# Antibody substitutions against a Klebsiella cupin domain-containing protein

The target is a cupin domain-containing protein from Klebsiella: GARPTGGAPQVAGAMIYGEPQDAFTCGLFSSTEGSFTMTYPFTEHATVLEGEVELTVAGGEPQRFAPGDSWFVKQGTEVEWKILTPRFVKHYLANVETR

The starting antibody Fv, numbered sequentially along each chain, is: VH: QVQLVQSGAEVKKPGASVKVSCKAFGYTFTNYRMHWVRQAPGQGLEWVGWINPLFGYTNYAQKFQGRVTMTRDTSISTAYMELSRLRSDDTAVYYCARENRGDGPALDSWGQGTMVTVSS VL: DIQMTQSPSSVSASVGDRVTIACQASQYIYSFLNWYQQRPGKAPQLLIYKASTLQSGVPSRFSGSGSGTDFTLTINSLQPEDFATYYCQQSRDNRVTFGGGTKLEIK

Modelled complex:
């Protein structure tokens, strides 16, 4: 669901628990510098491991996150991502809520 | 209690390089970006760049690309800025400044400044 | 890069006066605007961050306002120690820029 909005970020993932289609998962996500927007298909808690990122929730102000910082984003939220360093890595826990 | 202490004044000839140090006290050095800002005599503040000390990532102002290198030594909580191919208009006081974390980044602690004079 | 235009470049005022200093960004920066005070011969010091939040230890006669592209620093009831140069600085972008400065002089 991510749409690039600047640069050519190269993304990758590694699952720690679950499979990509599972409702409840956790893993690692990495990206190179760039930006993209997405409507979150899951509720996510994440912690930055490496690099820095800026997240802008639709209607809100941008917020920066550095190693050790965490966020919580509910399913359905539109978020713009801007990776501020050559490399970015997060650990996440994600859950798809049923309607 | 946050304190940034810079190396002493330098006099250089055109074409030389200078390396200024900034030692951090009173906080966890690797958790905060360090910026370098210069001020030519009688002039305003000019941003040079920042370094993220944890992994050594840097970002430089476009005008300094190719001439500035920012590094650090985490074992002694010290940041460095090296400027090469000096010219007379590089004469300035060079400051290091720590960027705070959280909502609304700002340069909340500054070093005392290092005067670099480039004269022929 | 985001350009910051500061006005006026200098202002003369008396102790007890109210002074306003303007800062304009070339792009929308939300509230990511900081103000610094620099006394002669000294390093700059953070005065206000996030447009309107006073840094710890800053007297309440200082206030900041604005969002988006237009920002104002106000000093109510000037004191002798307030005669200094003031800089705005945007922290919206990964690359920082400063305004040109405003020198506040005693009349």

All structures and binding effects here are model predictions, and experiments might show something different.

## VL Y30I

Problem: VL Y30, in CDR-L1, rests against target E61 and P62. What is your best estimate: does Y30I strengthen, weaken or preserve binding?

Solution: It weakens it greatly, by this prediction. The mutant cannot be placed reliably on the target. A short, branched isoleucine probably cannot cover the surface that a flat ring does.

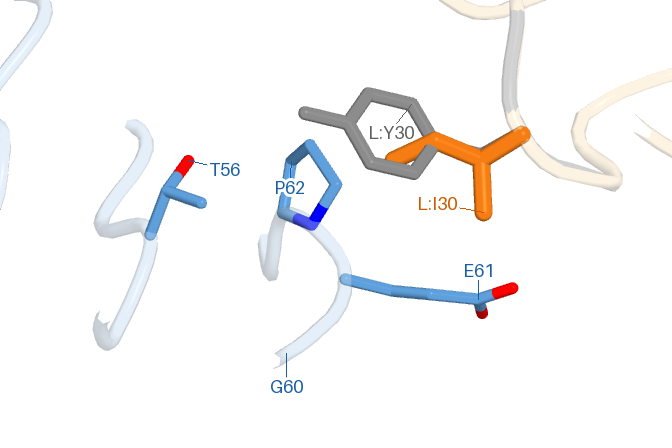
VL Y30I is overlaid near target E61 and P62, with the old side chain gray, the new one orange and target residues blue. Only one of the repeated predictions is pictured each time, with dashes for its possible hydrogen bonds; the description keeps to bonds found in a majority of the models.

## VH R101H

Problem: VH R101, in CDR-H3, forms a salt bridge with target D69 and hydrogen-bonds to the backbone of target P67. Where does R101H stand relative to the starting design?

Solution: Far behind in predicted binding, with no dependable pose. Histidine is shorter and mostly uncharged, so it likely sustains neither interaction.

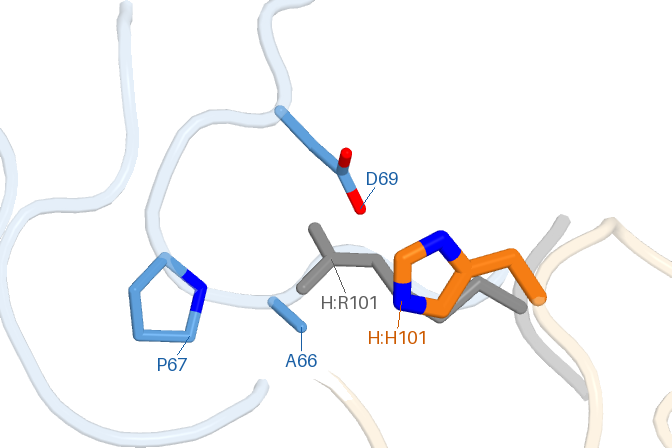
VH R101H is overlaid near target P67 and D69.

## VH R33G

Problem: VH R33, in CDR-H1, pairs with target E52 but lies near another positive charge, target R64. Does R33G compromise binding?

Solution: Yes, severely, in the model, and the bound arrangement becomes uncertain. Losing the salt bridge presumably outweighs any relief from repulsion, and glycine may also loosen the loop.

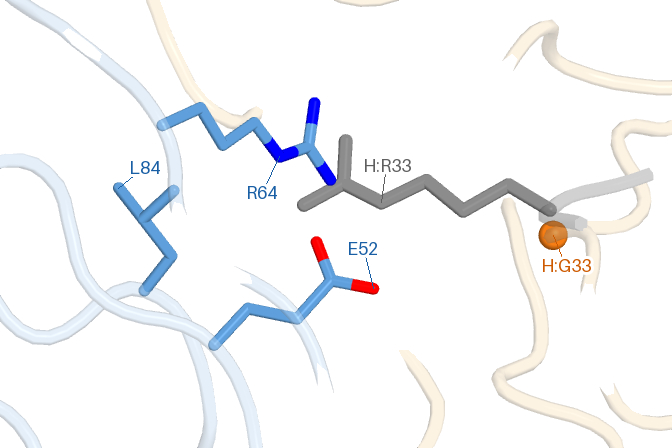
VH R33G is shown with target E52, R64 and L84.

## VL F32W

Problem: VL F32, in CDR-L1, sits against target P62. What would you expect from F32W?

Solution: Expect roughly unchanged binding. Tryptophan spreads across target E61, P62 and Q63 and hydrogen-bonds to the P62 backbone. However, two salt bridges disappear: VH R101 with target D69, and VL K50 with target E61. The gains and losses may cancel, and phenylalanine stays.

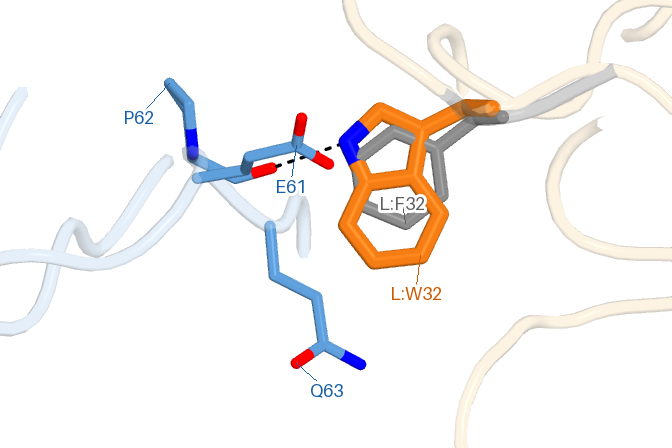
VL F32W is overlaid near target E61, P62 and Q63.

## VL Y30F

Problem: Consider again VL Y30, lying against target E61 and P62. With Y30F, which removes only the hydroxyl, is binding tightened or loosened?

Solution: Tightened, by the look of the prediction, and this mutant becomes the best design so far. Phenylalanine touches the same residues, so the contacts do not explain the gain. Together with the isoleucine result, this suggests that the ring matters, while the hydroxyl may be costly to withdraw from water.

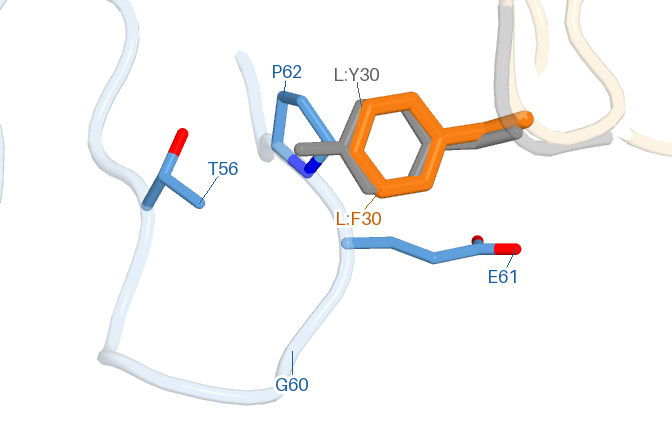
VL Y30F is shown with target E61 and P62.

## VL S31F

Problem: VL S31, in CDR-L1, hydrogen-bonds to target E61 in the starting design but only grazes it with VL Y30F in place. Is the binder improved by S31F?

Solution: It appears not; predicted binding worsens sharply, and no trustworthy pose emerges. Light contact need not mean spare room: a bulky, nonpolar ring may crowd the loop or the charged glutamate.

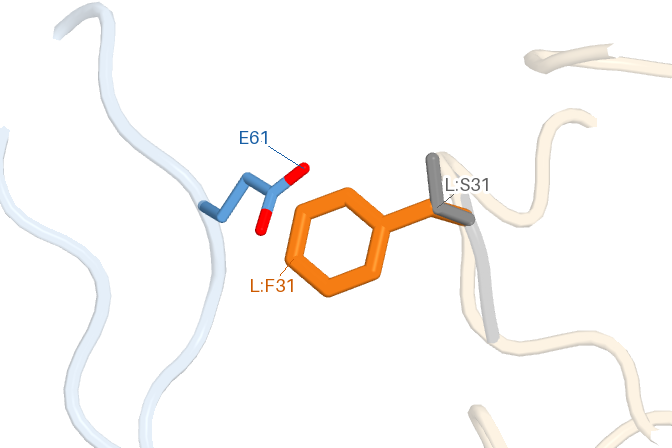
VL S31F is overlaid near target E61.

## VL N94S

Problem: VL N94, in CDR-L3, leans on target L84 and hydrogen-bonds to its backbone. Would you estimate that N94S strengthens, weakens or preserves binding?

Solution: It weakens it substantially, by the computed estimate, leaving the new contacts uncertain. Serine is also polar, but is probably too short to reach that backbone.

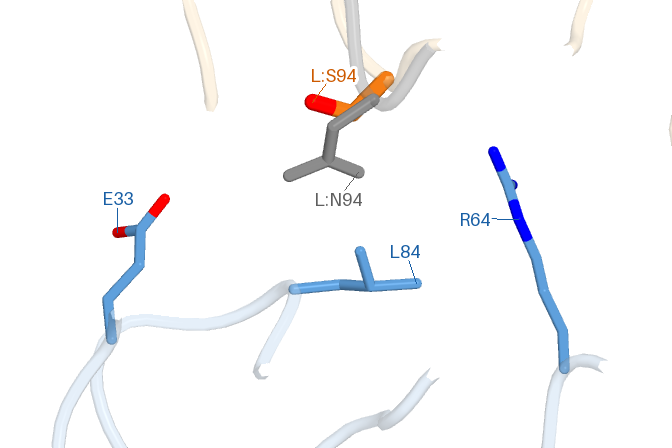
VL N94S is overlaid near target R64 and L84.

## VH N52S

Problem: VH N52, in CDR-H2, hydrogen-bonds to target E52. Where does N52S stand relative to the best design so far?

Solution: Ahead in predicted binding, so it is carried forward with VL Y30F. Serine keeps the bond to target E52, and VL R92 gains a backbone hydrogen bond to target R64. The smaller side chain may let the interface settle more comfortably.

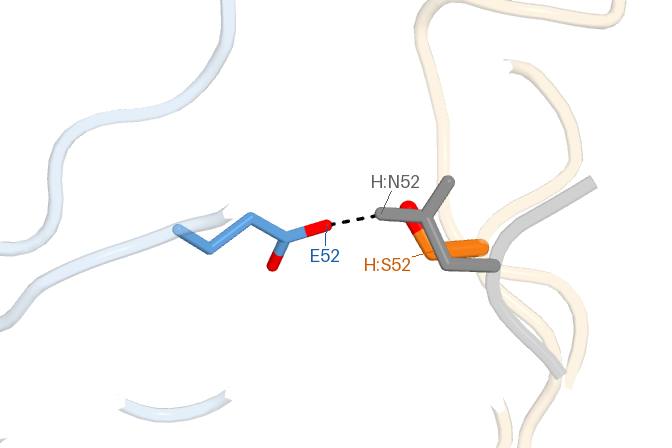
VH N52S is shown with target E52.

## VH Y57N

Problem: VH Y57, in CDR-H2, hydrogen-bonds to target E50 and lies across target E50, G51, T85, P86 and R87. Does Y57N compromise binding?

Solution: Yes, the predicted loss is large, and the model finds no convincing placement. Asparagine can form hydrogen bonds, but likely lacks the reach and breadth to span this patch.

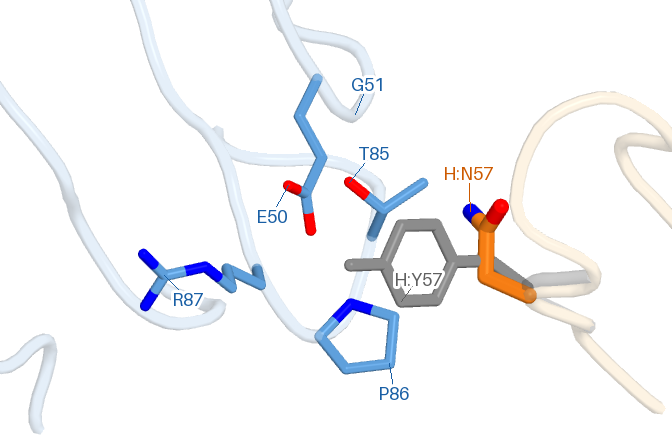
VH Y57N is overlaid near target E50, T85 and P86.

## VL N94R

Problem: VL N94 still holds target L84 through packing and a hydrogen bond to its backbone. What would you expect from the longer side chain of N94R?

Solution: Expect much weaker binding. There is no reliable pose to inspect, but arginine may be too large, or be repelled by nearby target R64. Since serine also fares poorly, the site seems to need asparagine's particular length and geometry.

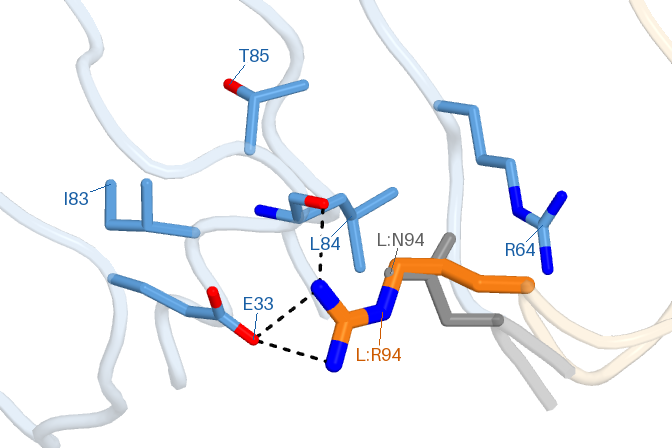
VL N94R is shown with target E33, R64 and L84.

## VH P105F

Problem: VH P105, in CDR-H3, touches target R64. With P105F, is binding tightened or loosened?

Solution: Seemingly neither, as modelled, so proline stays. Phenylalanine also rests against target R64, while VL R92 loses its backbone hydrogen bond to that residue. Any benefit from the ring may merely offset that loss.

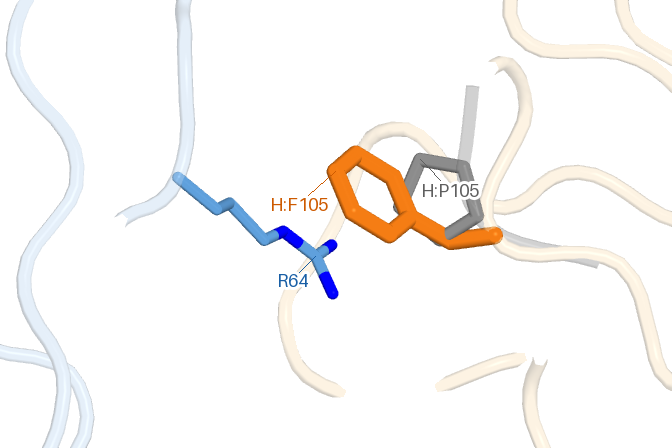
VH P105F is shown with target R64.

## VH Y57S

Problem: VH Y57 bonds to target E50 and covers the patch around target G51 and P86. Is the binder improved by Y57S?

Solution: It appears not; computed binding is far worse, and the pose is unresolved. Serine offers a hydroxyl, but close to the backbone. As with asparagine, the missing ring is the likely cause.

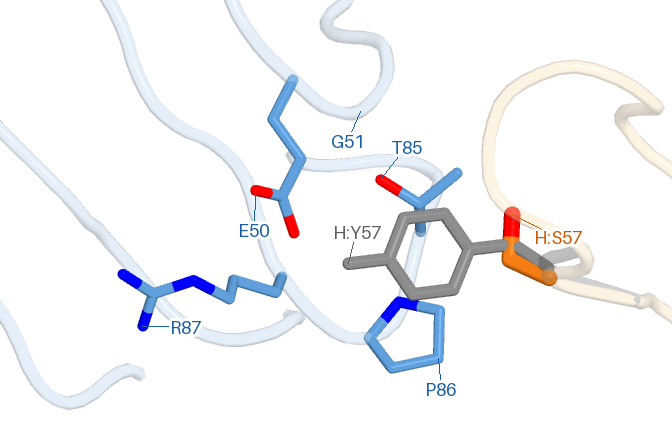
VH Y57S is overlaid near target E50, T85 and P86.

## VH P105D

Problem: VH P105 contacts the positively charged target R64. By your estimate, does the acidic substitution P105D strengthen, weaken or preserve binding?

Solution: It weakens it, by this prediction. Aspartate keeps the contact and forms a salt bridge with target R64, and VH R101 gains contact with target A66. Yet VL S91, R92 and D93 all lose their backbone hydrogen bonds to target R64. The new charge pair seems to disrupt a more valuable network.

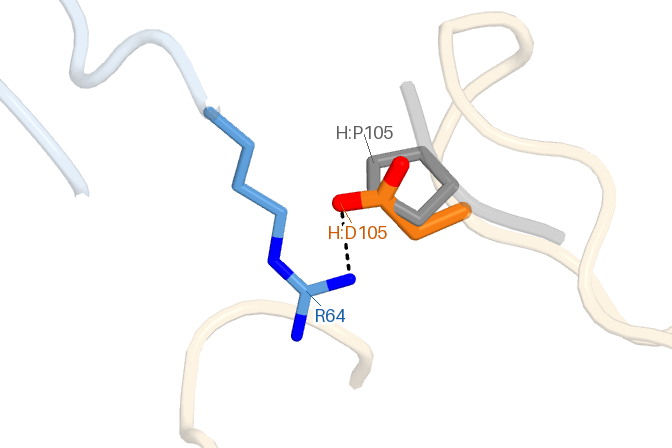
VH P105D is shown with target R64.

## VH P105Y

Problem: VH P105 remains against target R64. Where does P105Y stand relative to the best design so far?

Solution: Ahead, the model predicts, and the substitution is kept. Tyrosine lies against target R64 and hydrogen-bonds to its backbone, although VL R92 loses its own backbone bond to that residue. Phenylalanine incurs the same loss and only draws level, so the hydroxyl probably makes the difference.

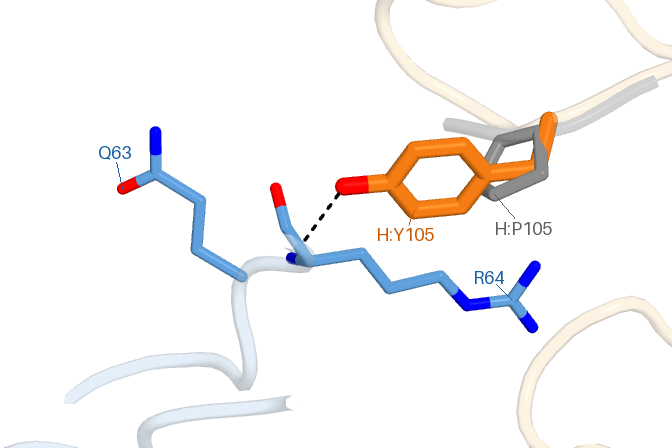
VH P105Y is shown with target Q63 and R64.

## VH S52K

Problem: VH S52 hydrogen-bonds to the acidic target E52. Does S52K, which adds a positive charge, compromise binding?

Solution: Yes, heavily, according to the prediction, which yields no secure pose. Lysine could in principle pair with glutamate, but probably does not fit a site where serine outperforms asparagine. Serine stays.

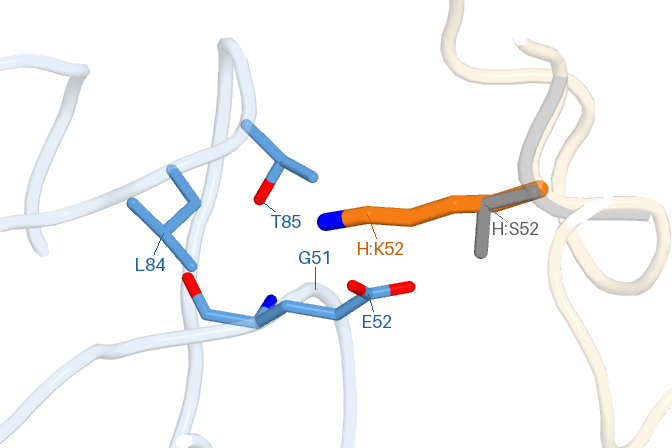
VH S52K is overlaid near target E52, L84 and T85.

## What the target wants from a binder

The best design overall combines VL Y30F with VH N52S/P105Y and is predicted to bind far better than the start, with a confidently modelled interface: VH: QVQLVQSGAEVKKPGASVKVSCKAFGYTFTNYRMHWVRQAPGQGLEWVGWISPLFGYTNYAQKFQGRVTMTRDTSISTAYMELSRLRSDDTAVYYCARENRGDGYALDSWGQGTMVTVSS VL: DIQMTQSPSSVSASVGDRVTIACQASQYIFSFLNWYQQRPGKAPQLLIYKASTLQSGVPSRFSGSGSGTDFTLTINSLQPEDFATYYCQQSRDNRVTFGGGTKLEIK

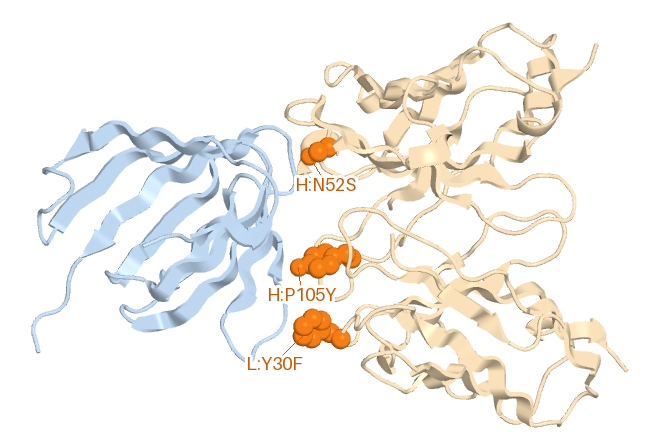
The final complex shows the target in pale blue and the binder in pale orange, with side chains that differ from the start as orange spheres.

The predictions favor aromatic rings suited to their sites: phenylalanine at VL 30 against target E61 and P62, tyrosine at VH 57 across target E50 and P86, and tyrosine at VH 105, reaching the backbone of target R64. They also favor arginines at VH 33 and 101, facing target E52 and D69, and compact hydrogen-bonding residues, serine at VH 52 and asparagine at VL 94, for target E52 and L84.

They disfavor removing those arginines or the rings at VL 30 and VH 57, and placing bulky residues at VL 31, VL 94 or VH 52. An opposite charge alone is not enough: target R64 appears better served by its hydrogen bonds to the CDR-L3 backbone than by an aspartate at VH 105.